Nanobody mutations against a Bacillaceae endonuclease/exonuclease/phosphatase family protein

This site asks one binding surface to handle mixed chemistry. Acidic side chains lie near aliphatic and aromatic ones, and backbone groups need hydrogen-bond partners, all spread over a helix, strands and loops. The target is an endonuclease/exonuclease/phosphatase family protein from Bacillaceae, possibly a single domain of it. All structures and binding effects here come from computation, not experiment.

Target sequence: MLKILTWNINKGGSLQRINSIGQQINKHSADIVLLSEYWCGDKGVELQKQLSEYGYDYIVTSNGQPKQNHLLFASRYPFDVIPSSYQREKNKERWLEIKLIQQDLHILGIHIPTSQDNKTFG

Starting nanobody: QVQLVESGGGLVQAGGSLRLSCAASGSIFIIRNMGWYRQAPGKQRDFLAVISYRGRTHYADSVKGRFTISRDNAKNTAYLQMNSLKVEDTAVYYCAAVIMSYTGEKYWGQGTQVTVSS

The two are predicted to dock like this:
Amino acid sequence: MLKILTWNINKGGSLQRINSIGQQINKHSADIVLLSEYWCGDKGVELQKQLSEYGYDYIVTSNGQPKQNHLLFASRYPFDVIPSSYQREKNKERWLEIKLIQQDLHILGIHIPTSQDNKTFG
Amino acid sequence: QVQLVESGGGLVQAGGSLRLSCAASGSIFIIRNMGWYRQAPGKQRDFLAVISYRGRTHYADSVKGRFTISRDNAKNTAYLQMNSLKVEDTAVYYCAAVIMSYTGEKYWGQGTQVTVSS
């Protein structure tokens, strides 16, 4: 059974909070982690390094600009990134699809914007 | 950019062994993972094995126990040791690599032919 953890980390915050986020992910022992509002900057790179140390060797982020919120997949199992057939210049960082190679399973990550940016997917 | 060059393919008798190499070159800092795929005529490209930067490996069931992937991070090179080869292992073997980047895009070599004869 595959365990998937999803978490909106709200840009990650301080380095201390980044360390806490990494530790919490490690404690949950999920096979696949999908982070939303992953900030593509120095602290985000630090989080990727910690995830790798915890055994998440397969990491990808959504396509987009630096210093912007992205989606991130981290996995204990190898995957391929599936190119989106829906290609828009805006909001491409809010769409990320992977295919788990050995499980032959597609997982689509989407971060849907809200008027207040904190609402859950509805 | 990243270029991948496979070597070590050729003709081998069934039951024999062959070692493939894949050398990555170009302006690269860290290769997150490297892997091997193969494609027989008229078939889709099949996953065989992958190795992470830290040395963790994953294998397709069809080759587990016969094939071993390894890597030398200092040389940006991956190896595929293929033992107990069967005629059905005949295919073009492709190396793939994912570098540390935003997109996780794979880079592919041009392939090396492996032919197993009885």

Numbering is sequential along each chain, with no antibody scheme. Every mutation is in the nanobody, whose binding loops are CDR1, CDR2 and CDR3. Each round modifies the parent, the best design so far, and is compared with it.

1. What does Arg32Asn + Arg54Leu do in CDR1 and CDR2? Prediction: Binding weakens. In the parent, Arg32 hydrogen-bonds to target Gln48 and rests against target Ile59, while Arg54 lies against target Glu53. The variant has no reliable pose, so the effect of replacing these long, positive side chains cannot be traced to particular contacts.

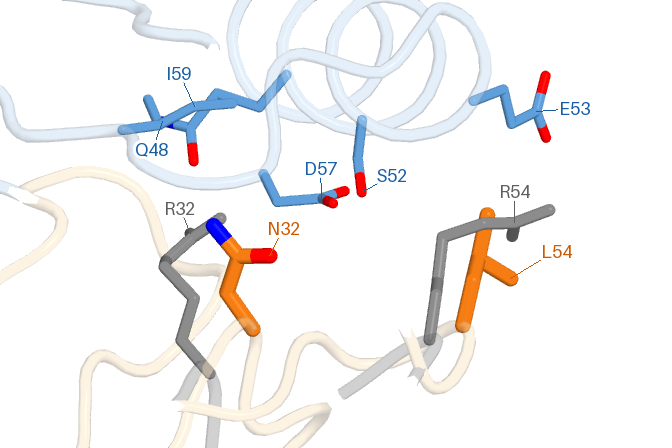
Arg32Asn + Arg54Leu near target Gln48, Glu53 and Ile59, with old side chains gray, new ones orange and target residues blue. Each close-up shows one of several predicted models, with close polar atoms joined by dashes; a bond that most other predictions lack is treated as absent in the text.

2. How does Val98Ile + Lys106Gln fare in CDR3? Prediction: The pair strengthens binding and becomes the parent. Val98 had no consistent contact, whereas the larger Ile98 reaches target Phe79. Position 106 trades a salt bridge with target Asp80 for hydrogen bonds to Asp80 and the Val81 backbone, plausibly because an amide can both donate and accept. The pose shifts, bringing framework Tyr37 onto target Asp80 at the cost of three CDR2 hydrogen bonds.

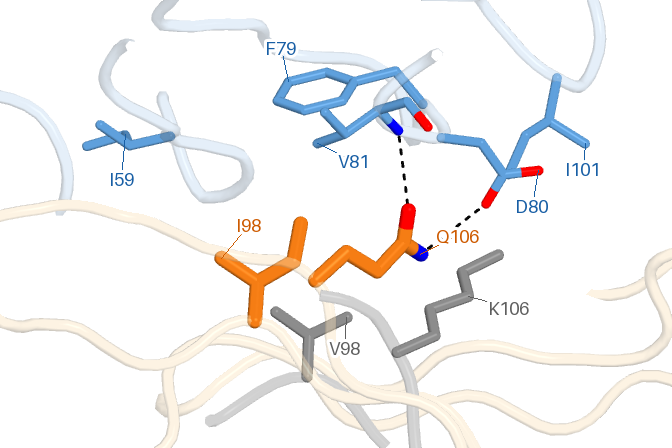
Val98Ile + Lys106Gln beside target Phe79, Asp80 and Val81.

3. What follows from Arg32Asn + His58Asn, in CDR1 and CDR2? Prediction: Binding is weaker. The shorter Asn32 loses the hydrogen bond to target Gln48. His58 hydrogen-bonded to target Tyr58 and also touched Pro78 and Gln102, but Asn58 keeps only Pro78. With the bond from Gln106 to target Asp80 gone too, lost polar contacts may explain the decline.

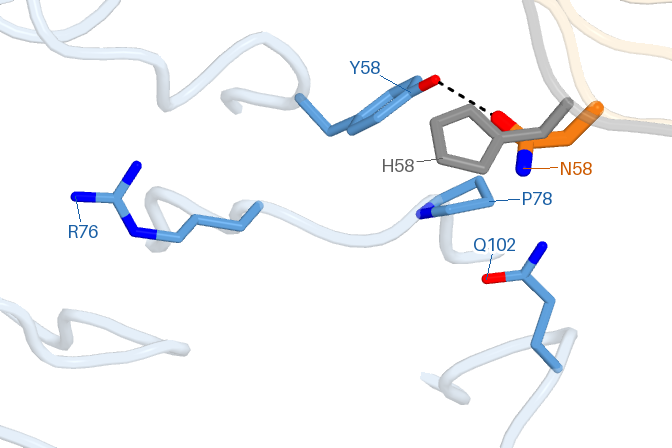
His58Asn with target Tyr58, Pro78 and Gln102.

4. And Arg54Leu + His58Asn, both in CDR2? Prediction: Together they strengthen binding, and both carry forward. Position 54 moves from Glu53 to Ser52 on the target helix. This time Asn58 hydrogen-bonds to target Tyr58 and Gln102 while staying against Pro78, and Ile98 gains target Val81. Each mutation previously lost alongside Arg32Asn, so a losing pair need not condemn its members.

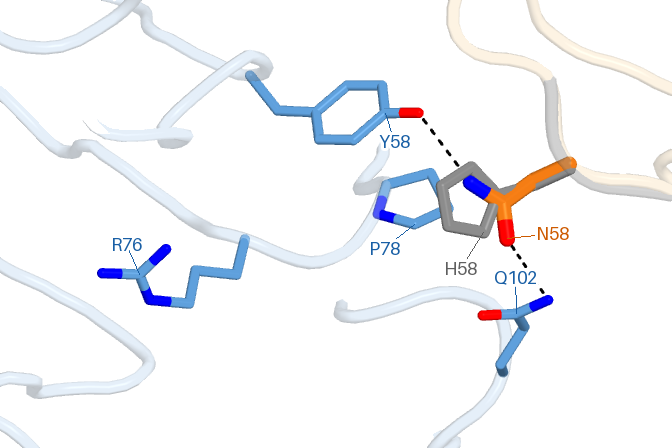
His58Asn among target Tyr58, Arg76, Pro78 and Gln102.

5. What comes of Phe29Gly + Arg32Asn in CDR1, combined with Ile99Leu in CDR3? Prediction: Binding strengthens, making this the parent. Asn32 gives up arginine's hydrogen bonds to target Gln48 and Ser52 but bonds to the Ile59 backbone, a good partner for a short amide. Nanobody Tyr53, Leu54 and Arg56 gain helix contacts, while Asn58 loses its bond to target Tyr58. Positions 29 and 99 make no consistent contact before or after, though they might reshape their loops.

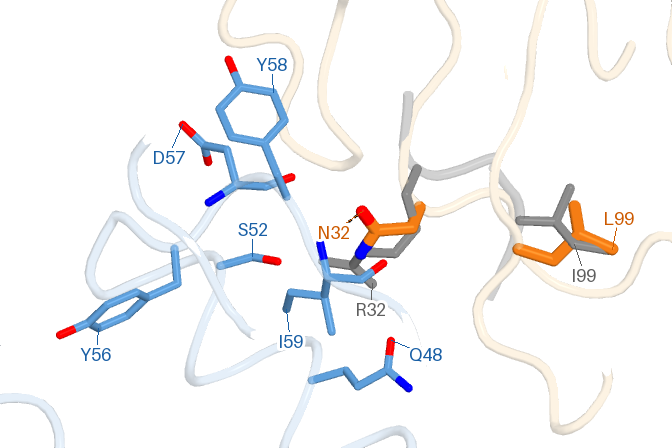
Arg32Asn + Ile99Leu with target Gln48, Ser52 and Ile59.

6. How does Leu54Tyr + Tyr102Met, in CDR2 and CDR3, compare? Prediction: It weakens binding. Tyr54 touches target Ser52 and Glu53, as leucine did. Met102 preserves tyrosine's contacts with target Cys40, Gln65 and Pro66 and its backbone bond to Gly64, and adds His70. Asn58 loses its bond to target Gln102, but the contacts offer no clear explanation.

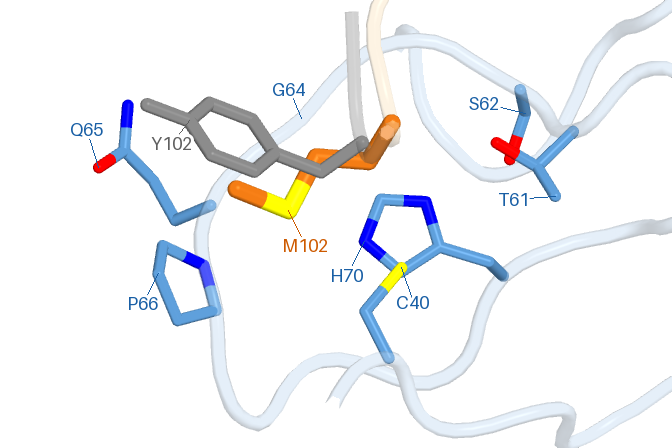
Tyr102Met near target Cys40, Gly64, Gln65, Pro66 and His70.

7. What happens with Tyr102Leu + Gly104Ala in CDR3? Prediction: Binding weakens. Leu102 retains only target Pro66, and Ala104, like glycine, merely brushes target Val60 through Asn63. Backbone hydrogen bonds to target Thr61, Asn63 and Gly64 all disappear, suggesting that the loop no longer lies properly along this stretch.

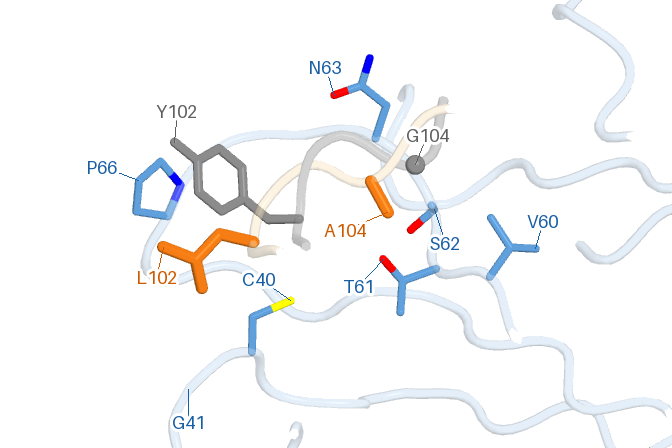
Tyr102Leu + Gly104Ala with target Cys40, Thr61, Asn63 and Pro66.

8. What is the effect of Ser52Asn in CDR2 with Ile98Val in CDR3? Prediction: Binding weakens sharply. Asn52 hydrogen-bonds to target Asp57, which serine only touched. However, Val98, one carbon shorter, leaves target Val60 and Val81 and only grazes Ile59, from which Asn32 also detaches. The new bond apparently cannot offset the lost hydrophobic contact.

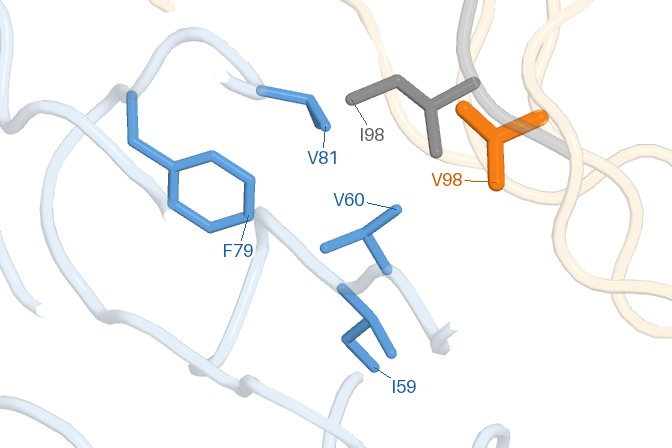
Ile98Val beside target Ile59, Val60 and Val81.

9. What about Ser52Gln + Tyr102Gln, in the same two loops? Prediction: Binding is much weaker. No dependable pose emerges. Glutamine may crowd the spot where serine meets target Asp57, or be a poor substitute for the ring against target Cys40 and Pro66.

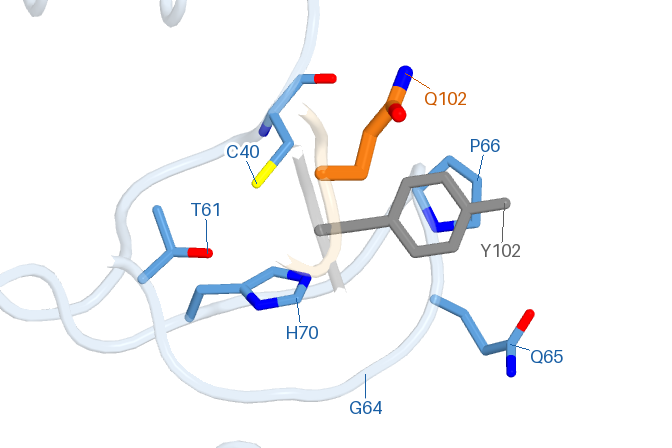
Tyr102Gln overlaid on the parent's pose, near target Cys40, Gln65 and Pro66.

10. How does CDR2 respond to Leu54Phe + Arg56Val? Prediction: The pair greatly weakens binding. Val56 still touches target Asp57 but can form neither arginine's salt bridge to it nor the hydrogen bond to the target Ser52 backbone, a likely cost. Phe54 exchanges target Glu53 for Lys49, which nanobody Tyr53 and Met100 no longer reach.

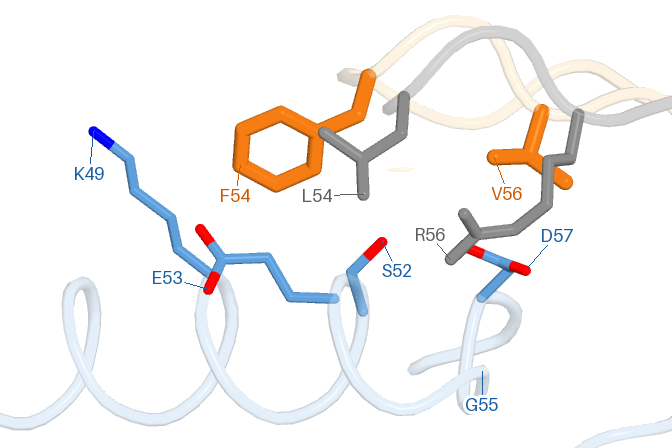
Leu54Phe + Arg56Val with target Lys49, Ser52, Glu53 and Asp57.

11. Where does Val50Tyr + Tyr53Glu + Arg56Lys, all in CDR2, lead? Prediction: Binding weakens substantially. Tyr50 keeps target Tyr58 and adds Pro78. Lys56 preserves the salt bridge to target Asp57 but not the bond to the Ser52 backbone. Glu53 loses tyrosine's contact with target Lys49 despite their opposite charges, and Met100 leaves the helix. Keeping the salt bridge is apparently not enough.

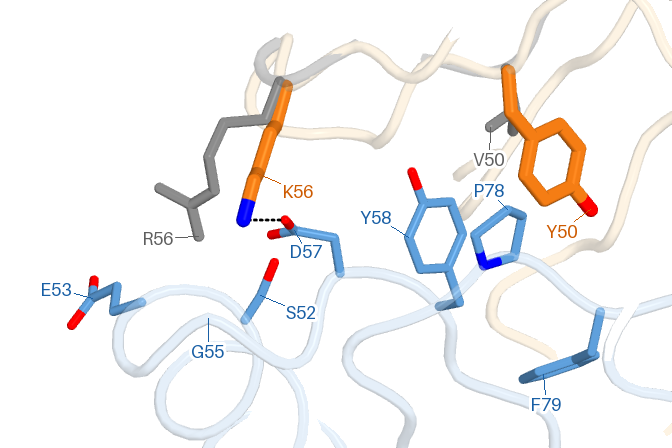
Val50Tyr + Arg56Lys with target Ser52, Asp57, Tyr58 and Pro78.

12. What results from Asn33Asp in CDR1 with Tyr102Leu + Gly104Leu in CDR3? Prediction: Binding is far weaker. The variant cannot be placed reliably. Asn33 lightly touches target Asp57, so an acid there could be repelled, but the lost ring at 102 or added bulk at 104 could also be responsible.

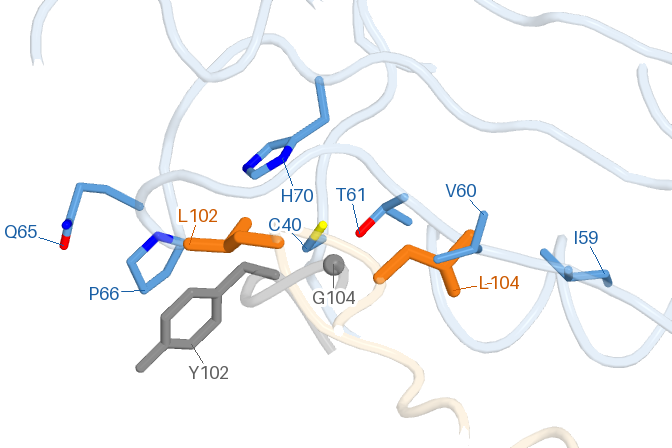
Tyr102Leu + Gly104Leu superimposed on the parent's pose, with target Cys40, Val60, Thr61 and Pro66.

13. How does CDR3 take Gly104Asn + Gln106Arg? Prediction: Binding weakens markedly. The pose is too uncertain to show contacts. Arginine could in principle pair with target Asp80, but it may not reproduce glutamine's fit against the Val81 backbone. Asparagine also adds a side chain where glycine skims the target.

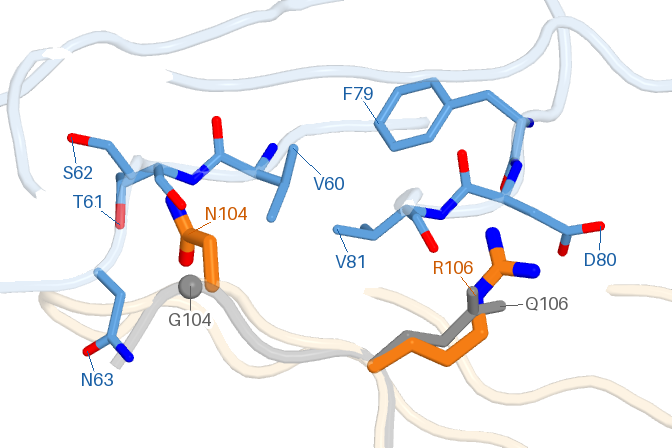
Gly104Asn + Gln106Arg placed on the parent's pose, near target Thr61, Asn63, Asp80 and Val81.

14. What do the adjacent CDR3 mutations Thr103Tyr + Gly104Met do? Prediction: They weaken binding severely. No credible pose is found. In the parent, the Thr103 backbone hydrogen-bonds to target Asn63, and two larger side chains may prevent that close approach.

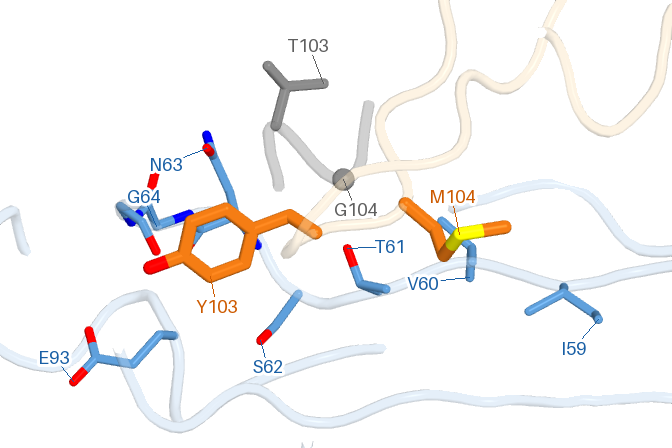
Thr103Tyr + Gly104Met overlaid on the parent's pose, along target Val60 through Gly64.

15. What is the outcome of Tyr53Ser in CDR2 with Gly104Leu in CDR3? Prediction: Binding is much weaker. The small Ser53 loses target Lys49. Leu104 gains real contact with target Val60, Asn63 and Tyr86, plus a backbone bond to Thr61. Yet Asn32 leaves target Ile59 and Leu54 leaves target Ser52, so the local gain may come at the other loops' expense.

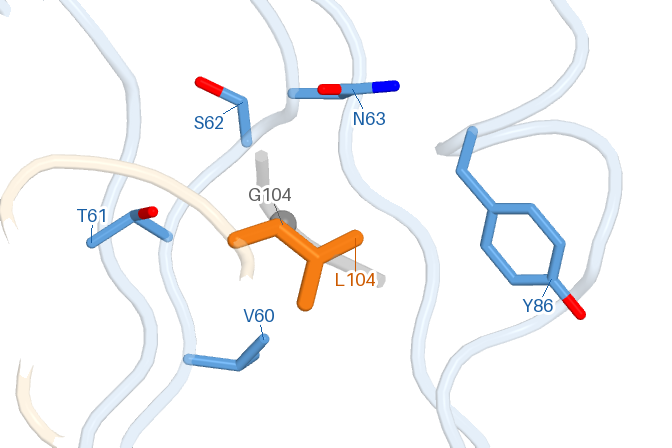
Gly104Leu against target Val60, Thr61, Asn63 and Tyr86.

16. What if Ile98Val + Gln106Lys restores two original CDR3 residues? Prediction: The reversal weakens binding greatly. Lys106 regains the salt bridge to target Asp80 but loses Val81, while Val98 loses target Val60 and Val81. Asn32 again detaches from target Ile59. This supports the pair from round 2 without separating its members.

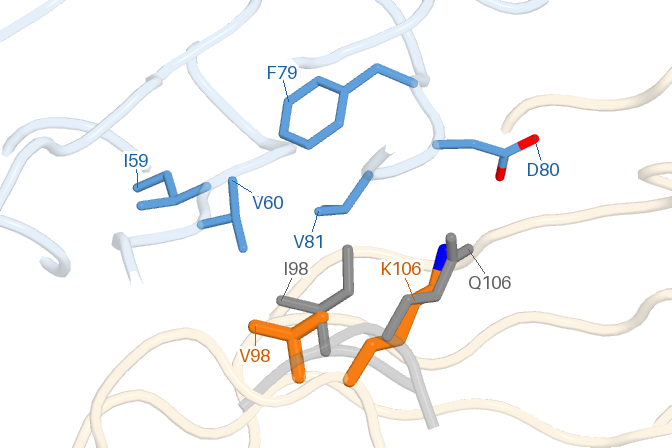
Ile98Val + Gln106Lys with target Val60, Asp80 and Val81.

17. How does Leu54Tyr + Gly104Asp, in CDR2 and CDR3, perform? Prediction: Binding weakens considerably. Tyr54 shifts from target Glu53 to Lys49, which Tyr53 and Met100 lose, as with Phe54 in round 10. Asp104 presses against target Ser62 and Asn63 without forming a salt bridge, so its charge may be poorly compensated.

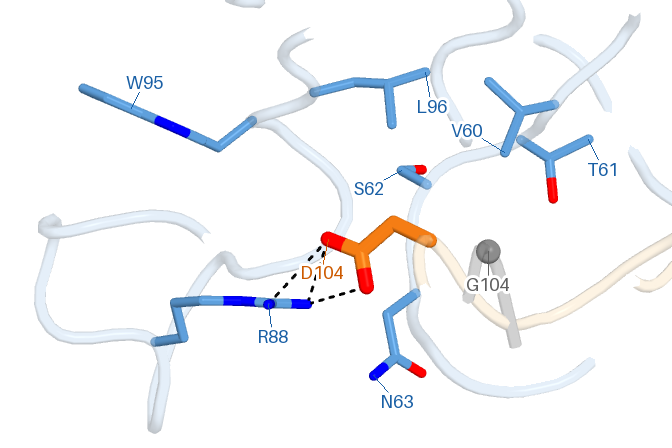
Gly104Asp near target Ser62, Asn63 and Arg88.

18. What does Tyr59Thr in CDR2 do together with Tyr102Trp in CDR3? Prediction: Binding is essentially unchanged, and the parent stays. Thr59 gives up only a faint contact with target Gln102. Trp102 keeps target Cys40, Gln65 and Pro66 and the backbone bond to Gly64, suggesting that another broad aromatic ring can do tyrosine's job.

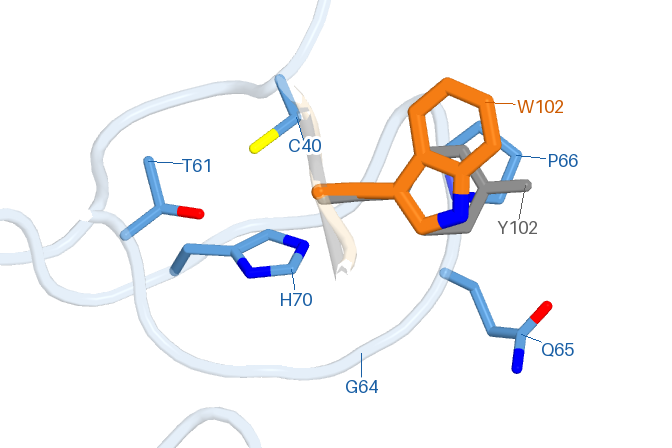
Tyr102Trp with target Cys40, Gly64, Gln65 and Pro66.

19. And Asn58His in CDR2 with Gly104Gln + Gln106Ser in CDR3? Prediction: Binding is far weaker. No trustworthy pose remains. The changes replace the amide bonded to target Gln102, enlarge position 104 and shorten the side chain spanning target Asp80 and Val81. Any of them could contribute.

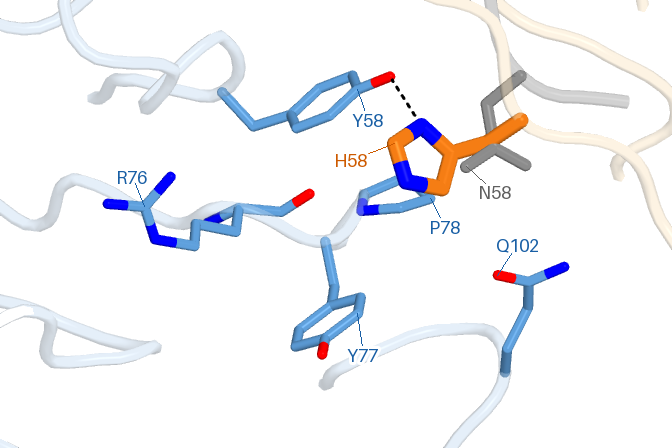
Asn58His superimposed on the parent's pose, near target Tyr58, Pro78 and Gln102.

The best design is the one from round 5, carrying Phe29Gly + Arg32Asn + Arg54Leu + His58Asn + Val98Ile + Ile99Leu + Lys106Gln. Its modelled interface is confident, and it is predicted to bind much more strongly than the starting nanobody.

Final nanobody: QVQLVESGGGLVQAGGSLRLSCAASGSIGIINNMGWYRQAPGKQRDFLAVISYLGRTNYADSVKGRFTISRDNAKNTAYLQMNSLKVEDTAVYYCAAILMSYTGEQYWGQGTQVTVSS

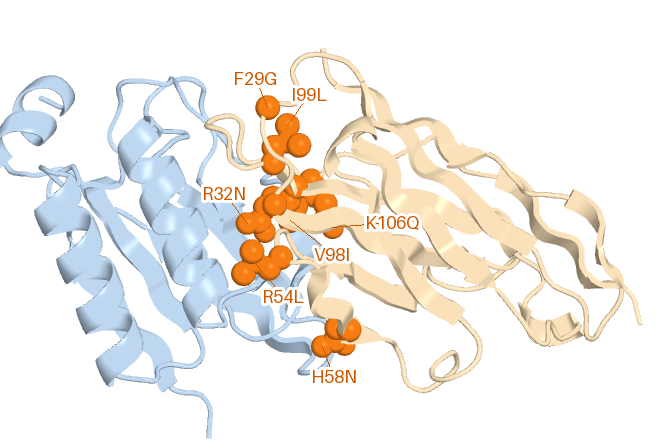
The final complex, with the target pale blue, the nanobody pale orange and side chains that differ from the start as orange spheres.

What does this target want from a binder? Every round changed several residues, so preferences at single positions are inferences. In CDR3, the predictions favor a hydrophobic Ile98 against target Val60 and Val81, a neutral Gln106 bonding to target Asp80 and the Val81 backbone, and a large aromatic at 102 against target Cys40 and Pro66. They also favor glycine at 104, which may let nanobody residues 101 to 103 form backbone bonds with target Thr61, Gly64 and Asn63.

Elsewhere, they favor a small residue at 52 and arginine at 56 by target Asp57, with Tyr53 and Leu54 on the target helix. In this final background, short amides suit positions 32 and 58, bonding to the target's Ile59 backbone and Gln102 respectively. Framework Tyr37, Phe47 and the CDR2 residue Val50 complete the surface against target Asp80, Ile101 and Tyr58.

The predictions argue against any side chain tried at 104, a shorter one at 98, a positive charge at 106, an aromatic at 54 or a nonaromatic at 102. An extra contact or salt bridge appears to be a poor trade when it loosens the rest of the interface.